# Substitutions in an antibody Fv against an Activator of Hsp90 ATPase homologue 1/2-like protein

The target is an Activator of Hsp90 ATPase homologue 1/2-like C-terminal domain-containing protein: MDSRTFLYTTYIATTPERLWQALTEPALTERYWGVSFESDWTEGSPLVWKQGGATMADPEQVVLSSDPYRQLAYTWHSFTQAWAKGVGLSEDVRAEIAAERRSAVTFDLEPQGSQVKLTVTHDFDPAGALHAMCSQGWPPILSSLKTLLETGEPLPAR

The starting antibody Fv: VH: QVQLVQSGAEVKKPGASVKVSCKASGYTFKDYAMNWMRQAPGQGLEWMGWIGPKDGETTYADKFQGRVTFTLDTSISTAYMELSRLRSDDTAVYYCARRSFRPGEGEFDKWGQGTLVTVSS VL: DVVMTQSPLSLPVTLGQPASISCRSSQSLVNVFGANLLHWYLQKPGQSPQLLIYLASNRVWGVPDRFSGSGSGTDFTLKISRVEAEDVGVYYCMQSTQDQYTFGQGTKLEIK

Computed backbone of the complex, before any changes:
């Protein structure tokens, strides 16, 4: 590994189609992650992020890979002052992570009978601030995704 | 080797101002915000605020708003804290500290040696 | 402002025994990324504070593995598995979740 990488693997009692829907449909991502997207999810297409009452869009926010029911990858959003205010993030933290190289996330879906193996890879700037925070935050988010798909309800808010 | 070297101790009268310097070396000054804390004799740590290295944006702790000013001189990698209208309860050791979450670092991972400011009549 | 409460304020410990320090915040320290913005410092006698643990559980490089941090939300703990003489000093927790950062009162660890 020549970069800062987060890697997480979980198994979800679901179908690849339902998992894909949960990764791409704004109403579902809002429930377990608090983020909604606007995109046609075509490789190379723009990706608009919405969170905390803010909308983040810029030319570097793009879909990197989209192979339905198999792999989805995209770049992370810009860390704007409006977004930070909307989500309650200190300006100190916002300024630091905004100076880092833009990160990217990949979701790999591998069907295994009645379940799907989900592998999440998040590749970060070696500088590390975003990596440190997201490494703590991904496991609860992904556990909530699993619970939503298996029971119909996400985990309680933290 | 990262170092933050602060200016020397100061004795001031009530009503005066003090300006403490914090000179950085061993790292890229404009990649890290500078924070200021103080510690009165026998007391705990108190955060005073921070200044960002690129645009000079500041956040001051509410207690010090209106009395404290942070500045930078990036040409000499130095941060300054000026506290005005000094009172005797401003007697404290003042610290600068850089902020980072880089691998193995973290919030306030490097601190200056401290500057004692004594305010007495 | 977020109030940080440490317990105990004074902690006498026998060399080689474990130590545990509690830090409680008046509101959740979890940020938008799901990280706990809670950090632990040690101020040894006559020295500047030094960072031990950041984001609740991450040891700074060079900090011995006998130090560990745990907790989430509002309740956090710093543990020392076996106290050594060099661990003497005052331990502080600090939160940086919002724009107004606050420290706990400090816990003075002494060898008895």
């Amino acid at each position: 590994m020549d970069s800062r990488t987060f890697l997480y693997t979980t198994y979800i009692a679901t179908t690849p189609e339902r998992l894909w829907q949960a990764l791409t449909e704004p109403a579902l991502t809002e429930r377990y992650w608090g983020v909604s997207f606007e995109s046609d999810w075509t490789e190379g297409s723009p990706l608009v992020w919405k969170q905390g009452g803010a909308t983040m869009a810029d030319p570097e926010q793009v879909v990197l890979s989209s192979d339905p029911y198999r792999q989805l990858a995209y770049t992370w959003h810009s860390f704007t002052q409006a977004w930070a205010k909307g989500v309650g993030l200190s300006e100190d933290v916002r300024a630091e992570i905004a100076a880092e190289r833009r990160s990217a996330v990949t979701f790999d879906l591998e069907p295994q009978g009645s379940q799907v193996k989900l592998t999440v890879t998040h590749d970060f700037d070696p500088a590390g601030a975003l990596h440190a925070m997201c490494s703590q935050g991904w496991p609860p988010i992904l556990s909530s995704l699993k619970t939503l798909l298996e029971t119909g309800e996400p985990l309680p808010a933290r | 080797q990262v170092q933050l070297v602060q200016s020397g101790a100061e004795v001031k009268k009530p009503g005066a101002s003090v300006k403490v310097s914090c000179k950085a070396s061993g790292y890229t000054f404009k990649d890290y915000a500078m924070n200021w804390m103080r510690q009165a004799p026998g007391q705990g740590l108190e955060w005073m605020g921070w200044i960002g290295p690129k645009d000079g944006e500041t956040t001051y702790a509410d207690k010090f708003q209106g009395r404290v000013t942070f500045t930078l001189d990036t040409s000499i990698s130095t941060a300054y804290m000026e506290l005005s209208r000094l009172r005797s309860d401003d007697t404290a050791v003042y610290y600068c500290a850089r902020r980072s979450f880089r691998p193995g670092e973290g919030e306030f991972d490097k601190w200056g040696q401290g500057t004692l400011v004594t305010v007495s009549s | 402002d977020v109030v940080m409460t440490q317990s105990p304020l004074s902690l006498p410990v026998t060399l080689g025994q474990p130590a545990s320090i509690s830090c409680r915040s008046s509101q959740s320290l979890v940020n938008v990324f799901g990280a706990n913005l809670l950090h632990w410092y040690l101020q040894k006698p006559g020295q500047s504070p030094q960072l031990l643990i950041y984001l609740a559980s991450n040891r700074v490089w060079g900090v011995p593995d006998r130090f560990s941090g745990s907790g989430s939300g509002t309740d956090f703990t710093l543990k020392i598995s076996r106290v050594e003489a060099e661990d003497v000093g005052v331990y502080y927790c600090m939160q940086s979740t919002q724009d107004q950062y606050t420290f706990g009162q400090g816990t003075k660890l002494e060898i008895k």

Numbering is sequential along each chain. All structures and binding changes are computed predictions, not laboratory measurements.

In the starting model, the heavy chain and CDR-L3 meet an acidic target helix bearing E91, D92 and E96. Beside it, light-chain F33 of CDR-L1 sits among target F79, W83, L89, I97, L130, M133 and C134. CDR-L1, CDR-L2 and CDR-H3 also contact the largely helical stretch from target A127 to Q136. Each candidate is compared with its parent, the best design up to that point.

## 1. Heavy-chain P103->L

Heavy-chain P103, in CDR-H3, rests against target R4. Following this substitution, the Fv is predicted to bind far more weakly, and the parent is retained. The variant cannot be placed reliably on the target, so contacts offer no explanation. A bulky hydrophobic side chain may suit this position poorly.

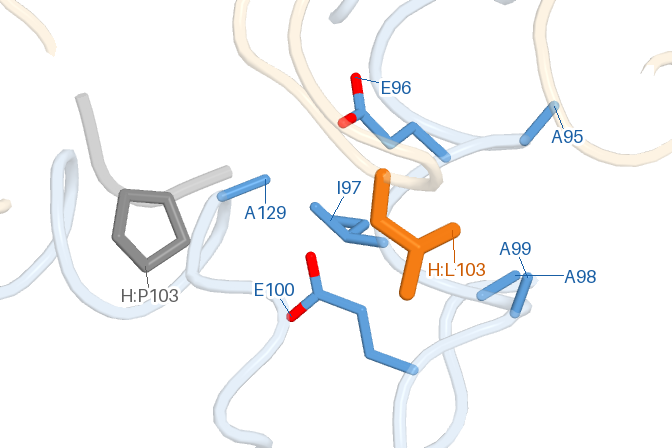
Heavy-chain P103->L is overlaid on the parent's pose, with the old side chain gray, the new one orange and target residues, including E96, A99 and A129, blue. These views use one predicted model apiece and draw its polar contacts as dashes; the text counts only contacts that most of the models share.

## 2. Heavy-chain K54->L + light-chain A35->V + light-chain Y101->F

Heavy-chain K54 (CDR-H2) grazes target A99, light-chain A35 (CDR-L1) lies against target M133 and Q136, and light-chain Y101 (CDR-L3) hydrogen-bonds to target S90 and D92. For this combination, predicted binding gets worse, and the parent stays.

Heavy-chain L54 has no persistent contact, light-chain V35 keeps only target M133, and light-chain F101, lacking the hydroxyl, loses both hydrogen bonds. Although CDR-H3 gains some contacts, the heavy-chain R99 salt bridge to target E96 and the light-chain N36 backbone bond to target Q136 disappear. These polar losses probably matter, but no single substitution can be blamed.

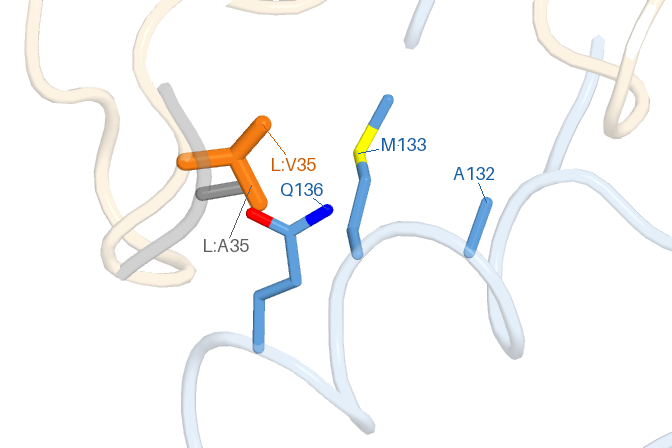
Light-chain A35->V is shown with target A132, M133 and Q136.

## 3. Heavy-chain E57->L

Heavy-chain E57, in CDR-H2, touches the like-charged target E91. This variant's computed binding is on par with that of the parent, which is kept. Leucine preserves the contact without the charge, suggesting that the repulsion costs little.

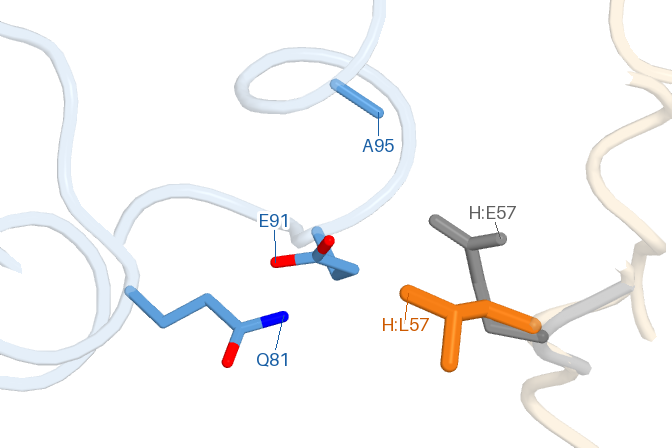
Heavy-chain E57->L is shown with target Q81, E91 and A95.

## 4. Heavy-chain P103->D

Aspartate replaces the CDR-H3 proline that contacts target R4. Following this substitution, the Fv is predicted to bind more strongly, and it becomes the parent. Heavy-chain D103 keeps the contact and adds a salt bridge to target R4, while heavy-chain F101 now reaches target M133. The charge pair, a more accommodating loop, or both may account for the gain.

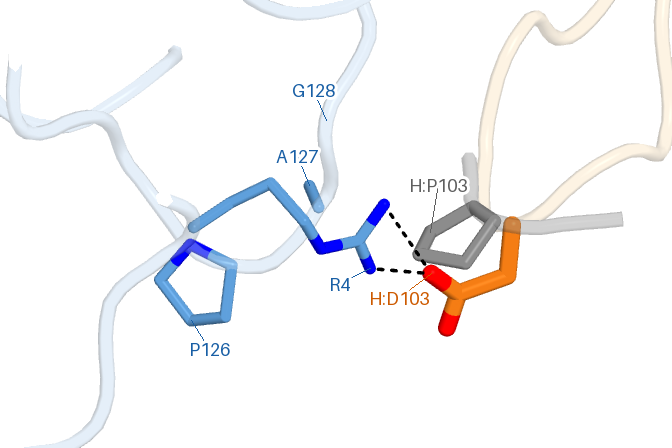
Heavy-chain P103->D is shown with target R4, P126, A127 and G128.

## 5. Heavy-chain F101->K

Heavy-chain F101, in CDR-H3, lies against target A129 and M133 and makes a backbone hydrogen bond to target E96. With lysine here, modelled binding gets far worse, so phenylalanine stays. No dependable binding pose emerges. Losing the ring's nonpolar packing probably outweighs any attraction to the acidic helix.

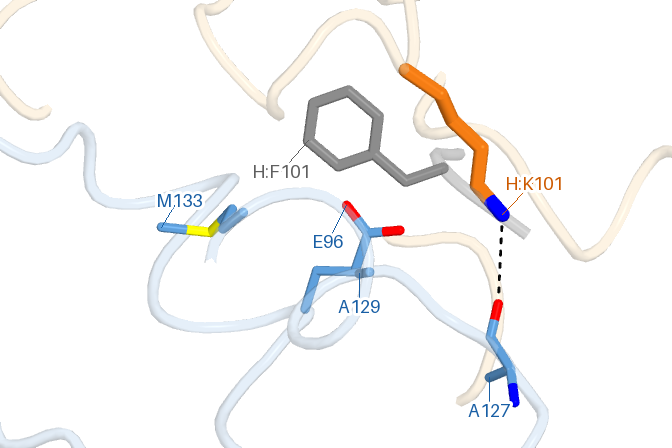
Heavy-chain F101->K is shown with target E96, A127, A129 and M133.

## 6. Heavy-chain F101->E

Glutamate replaces the same ring over target A129 and M133. This variant's predicted binding is far weaker than the parent's, and it is set aside. The pose is again uncertain. Since both charges fare badly, the position appears to need hydrophobic bulk.

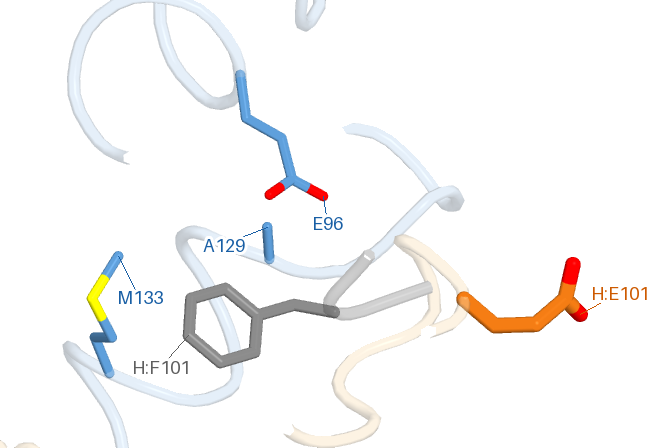
Heavy-chain F101->E is overlaid on the parent's pose near target E96, A129 and M133.

## 7. Light-chain Y101->R

Light-chain Y101 touches target S90 and hydrogen-bonds to both S90 and D92. Following the change to arginine, the Fv is expected to bind more strongly, and the substitution is carried forward.

Light-chain R101 forms a salt bridge with target D92. This pairing seems to outweigh the lost hydrogen bonds and some lost CDR-L1 packing on target L89 and Q136. It may also offset the charge of light-chain D99, now close to target D92.

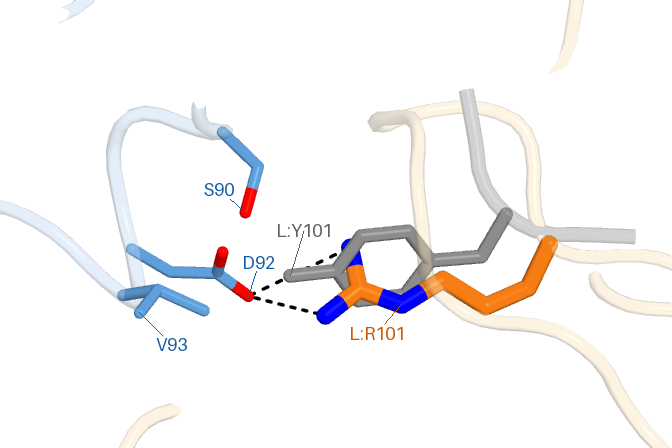
Light-chain Y101->R is shown with target S90, D92 and V93.

## 8. Heavy-chain S100->R + heavy-chain D103->N + light-chain R101->K

Heavy-chain S100, in CDR-H3, hydrogen-bonds to target E96, while heavy-chain D103 and light-chain R101 form salt bridges with target R4 and D92, respectively. With these three substitutions, predicted binding gets better, and all pass into the new parent.

Heavy-chain R100 only brushes target E96, and light-chain K101 preserves the bridge to target D92. Heavy-chain N103 leaves target R4 to rest on A127. Two backbone-to-backbone hydrogen bonds appear, joining heavy-chain N103 to target A127 and heavy-chain F101 to target A129. Closer seating of CDR-H3 is a plausible cause, though the individual contributions cannot be separated.

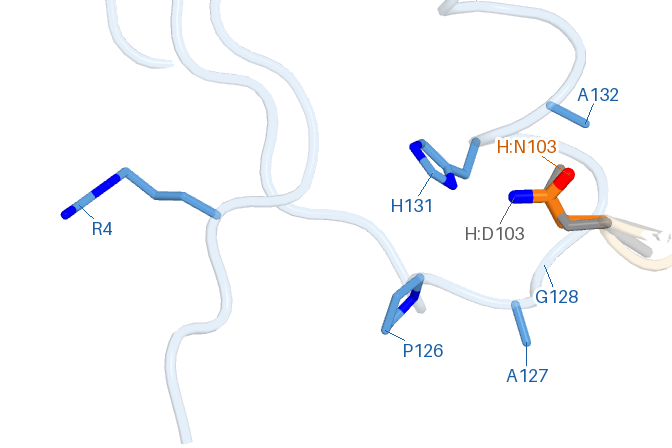
Heavy-chain D103->N is shown with target R4, P126, A127 and G128.

## 9. Heavy-chain W50->R

Heavy-chain W50, in CDR-H2, lies across target E91 and D92. The arginine variant's computed binding is comparable to the parent's, and it is not adopted. Heavy-chain R50 touches target D92 without forming a salt bridge, and contacts elsewhere are both gained and lost. Positive charge near the acidic helix is apparently not enough by itself.

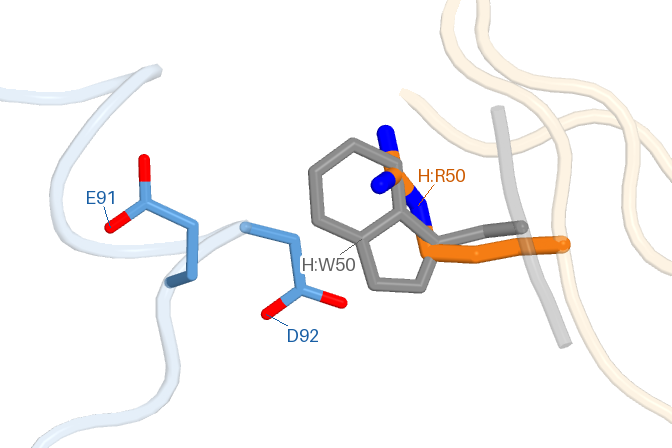
Heavy-chain W50->R is shown with target E91 and D92.

## 10. Heavy-chain R100->Y + light-chain N31->Y + light-chain K101->H

Heavy-chain R100 skims target E96, light-chain N31 (CDR-L1) contacts target L89, and light-chain K101 pairs with target D92. Following these substitutions, the Fv is predicted to bind far more weakly, and none is kept.

Heavy-chain Y100 remains peripheral, and light-chain H101 offers a hydrogen bond in place of the salt bridge. Light-chain Y31 extends to target M133, while light-chain F33 exchanges target L89 for W76. Heavy-chain F101 loses its backbone bond to target A129. Lost charge pairing and crowding of the hydrophobic pocket may both contribute.

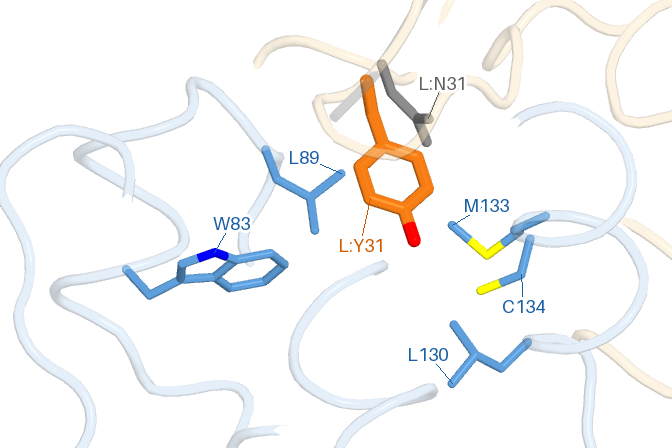
Light-chain N31->Y is shown with target W83, L89, L130 and M133.

## 11. Light-chain A35->S

The methyl group of light-chain A35 sits by target M133. When it comes to serine here, predicted binding gets far worse, and alanine is retained.

Serine still contacts target M133 and adds hydrogen bonds to its backbone and to target Q136, but light-chain N36 loses its backbone bond to Q136. That bond also vanishes in the valine-containing candidate 2. The hydroxyl may compete with it and be costly to bury, so added hydrogen bonds need not help.

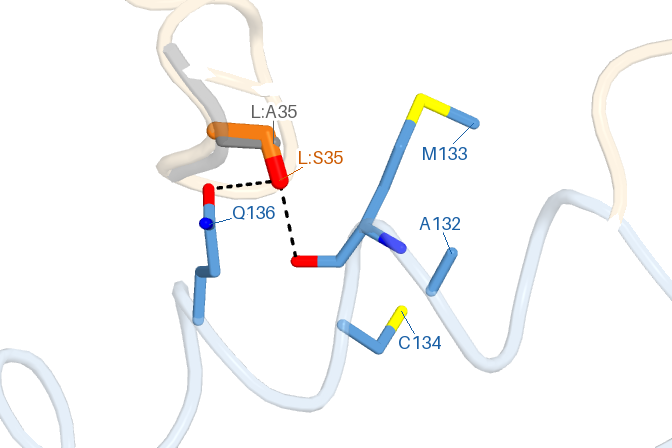
Light-chain A35->S is shown with target A132, M133, C134 and Q136.

## 12. Light-chain L55->V

Light-chain L55, in CDR-L2, contacts target A132 and makes a backbone hydrogen bond to target Q136. The valine variant's modelled binding is far weaker than that of the parent, which stands. Valine has only a glancing contact with target Q136, and the backbone bonds from light-chain positions 55 and 36 are both lost. The shorter, beta-branched side chain probably cannot supply the packing that supports them.

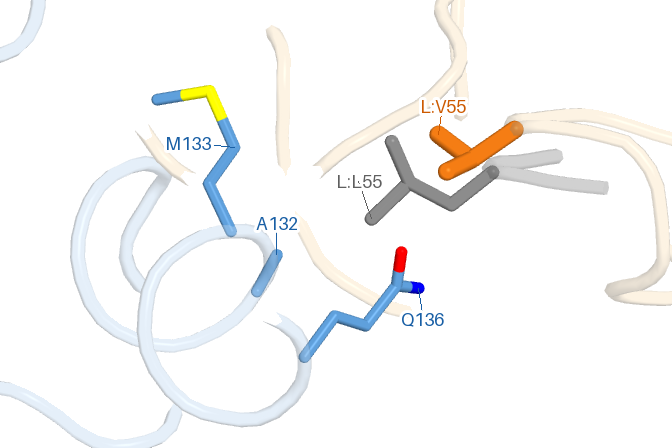
Light-chain L55->V is shown with target A132, M133 and Q136.

## 13. Heavy-chain R102->M

Heavy-chain R102, in CDR-H3, rests on target A127. Following this substitution, the Fv is predicted to bind more weakly, so arginine stays. Methionine only grazes target E96 and A127. Heavy-chain N103 gains a hydrogen bond to target R4, but heavy-chain F101 loses its backbone bond to target A129. Arginine may help seat the loop, although that bond is also lost in candidate 9 without evident cost.

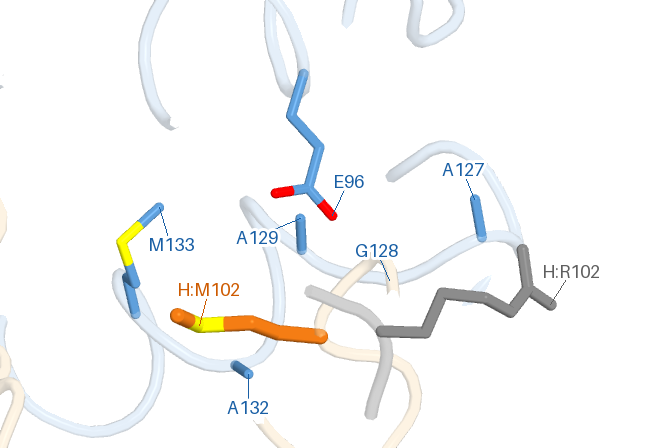
Heavy-chain R102->M is shown with target E96, A127, G128 and A129.

## 14. Heavy-chain E57->S

Heavy-chain E57 still lies against the like-charged target E91. With serine in its place, computed binding stays about where it was, and the parent is unchanged. Serine makes no lasting target contact. Together with candidate 3, this suggests that neither charge nor packing at this position matters much.

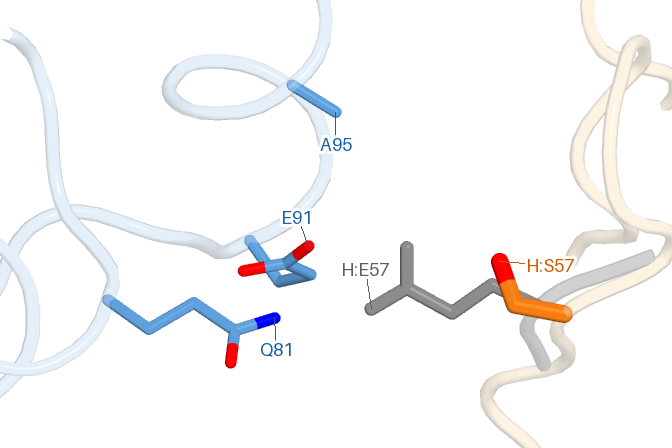
Heavy-chain E57->S is shown with target Q81, E91 and A95.

## 15. Heavy-chain W50->Y + heavy-chain F101->K + light-chain V30->Y

Heavy-chain W50 contacts target E91 and D92, and light-chain V30 (CDR-L1) just reaches target R158. Heavy-chain F101 covers target A129 and M133, with backbone bonds to E96 and A129. This variant's predicted binding is weaker than the parent's, and it is not carried forward.

Heavy-chain Y50 hydrogen-bonds to the target D92 backbone and light-chain Y30 settles against target R158, but heavy-chain K101 retains only faint contacts. Candidate 5 makes lysine the likeliest cause, though its effect is not isolated here.

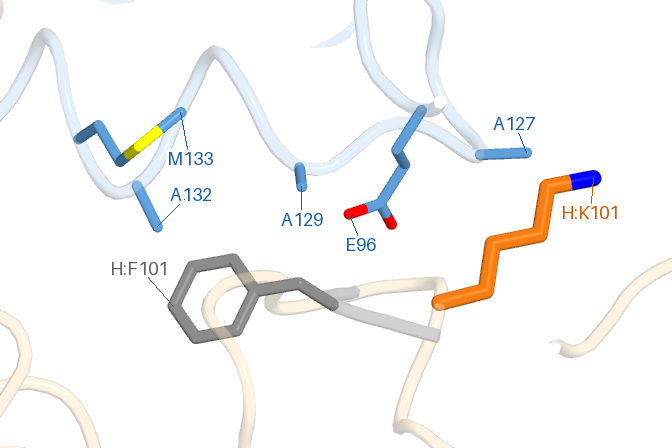
Heavy-chain F101->K is shown with target E96, A127, A129 and M133.

## The best design and what the target favors

The best design overall is candidate 8: VH: QVQLVQSGAEVKKPGASVKVSCKASGYTFKDYAMNWMRQAPGQGLEWMGWIGPKDGETTYADKFQGRVTFTLDTSISTAYMELSRLRSDDTAVYYCARRRFRNGEGEFDKWGQGTLVTVSS VL: DVVMTQSPLSLPVTLGQPASISCRSSQSLVNVFGANLLHWYLQKPGQSPQLLIYLASNRVWGVPDRFSGSGSGTDFTLKISRVEAEDVGVYYCMQSTQDQKTFGQGTKLEIK

Relative to the start, it carries heavy-chain S100->R + heavy-chain P103->N + light-chain Y101->K. It is predicted to bind far more strongly than the starting Fv, and its interface is modelled with confidence.

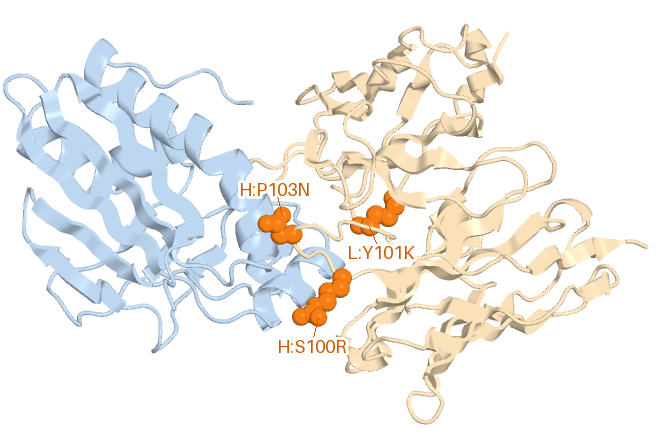
The final complex is shown with the target pale blue, the Fv pale orange and side chains that differ from the start as orange spheres.

The predictions favor a positive side chain at light-chain 101, paired with target D92, alongside the heavy-chain R99 salt bridges to target D92 and E96. In CDR-H3 they favor phenylalanine at heavy-chain 101, arginine at 102 and a small polar residue, aspartate or asparagine, at 103. Near target A132, M133 and Q136, they favor a small nonpolar light-chain A35 and the reach of light-chain L55, with the backbone bonds to Q136 intact. Light-chain F33 fills the hydrophobic pocket, although neither it nor heavy-chain R99 is tested by substitution.

Heavy-chain positions 50 and 57 tolerate the single substitutions tried, without predicted gain. The models disfavor charge at heavy-chain 101, leucine at heavy-chain 103, a hydroxyl at light-chain 35 and shortening of light-chain 55 to valine.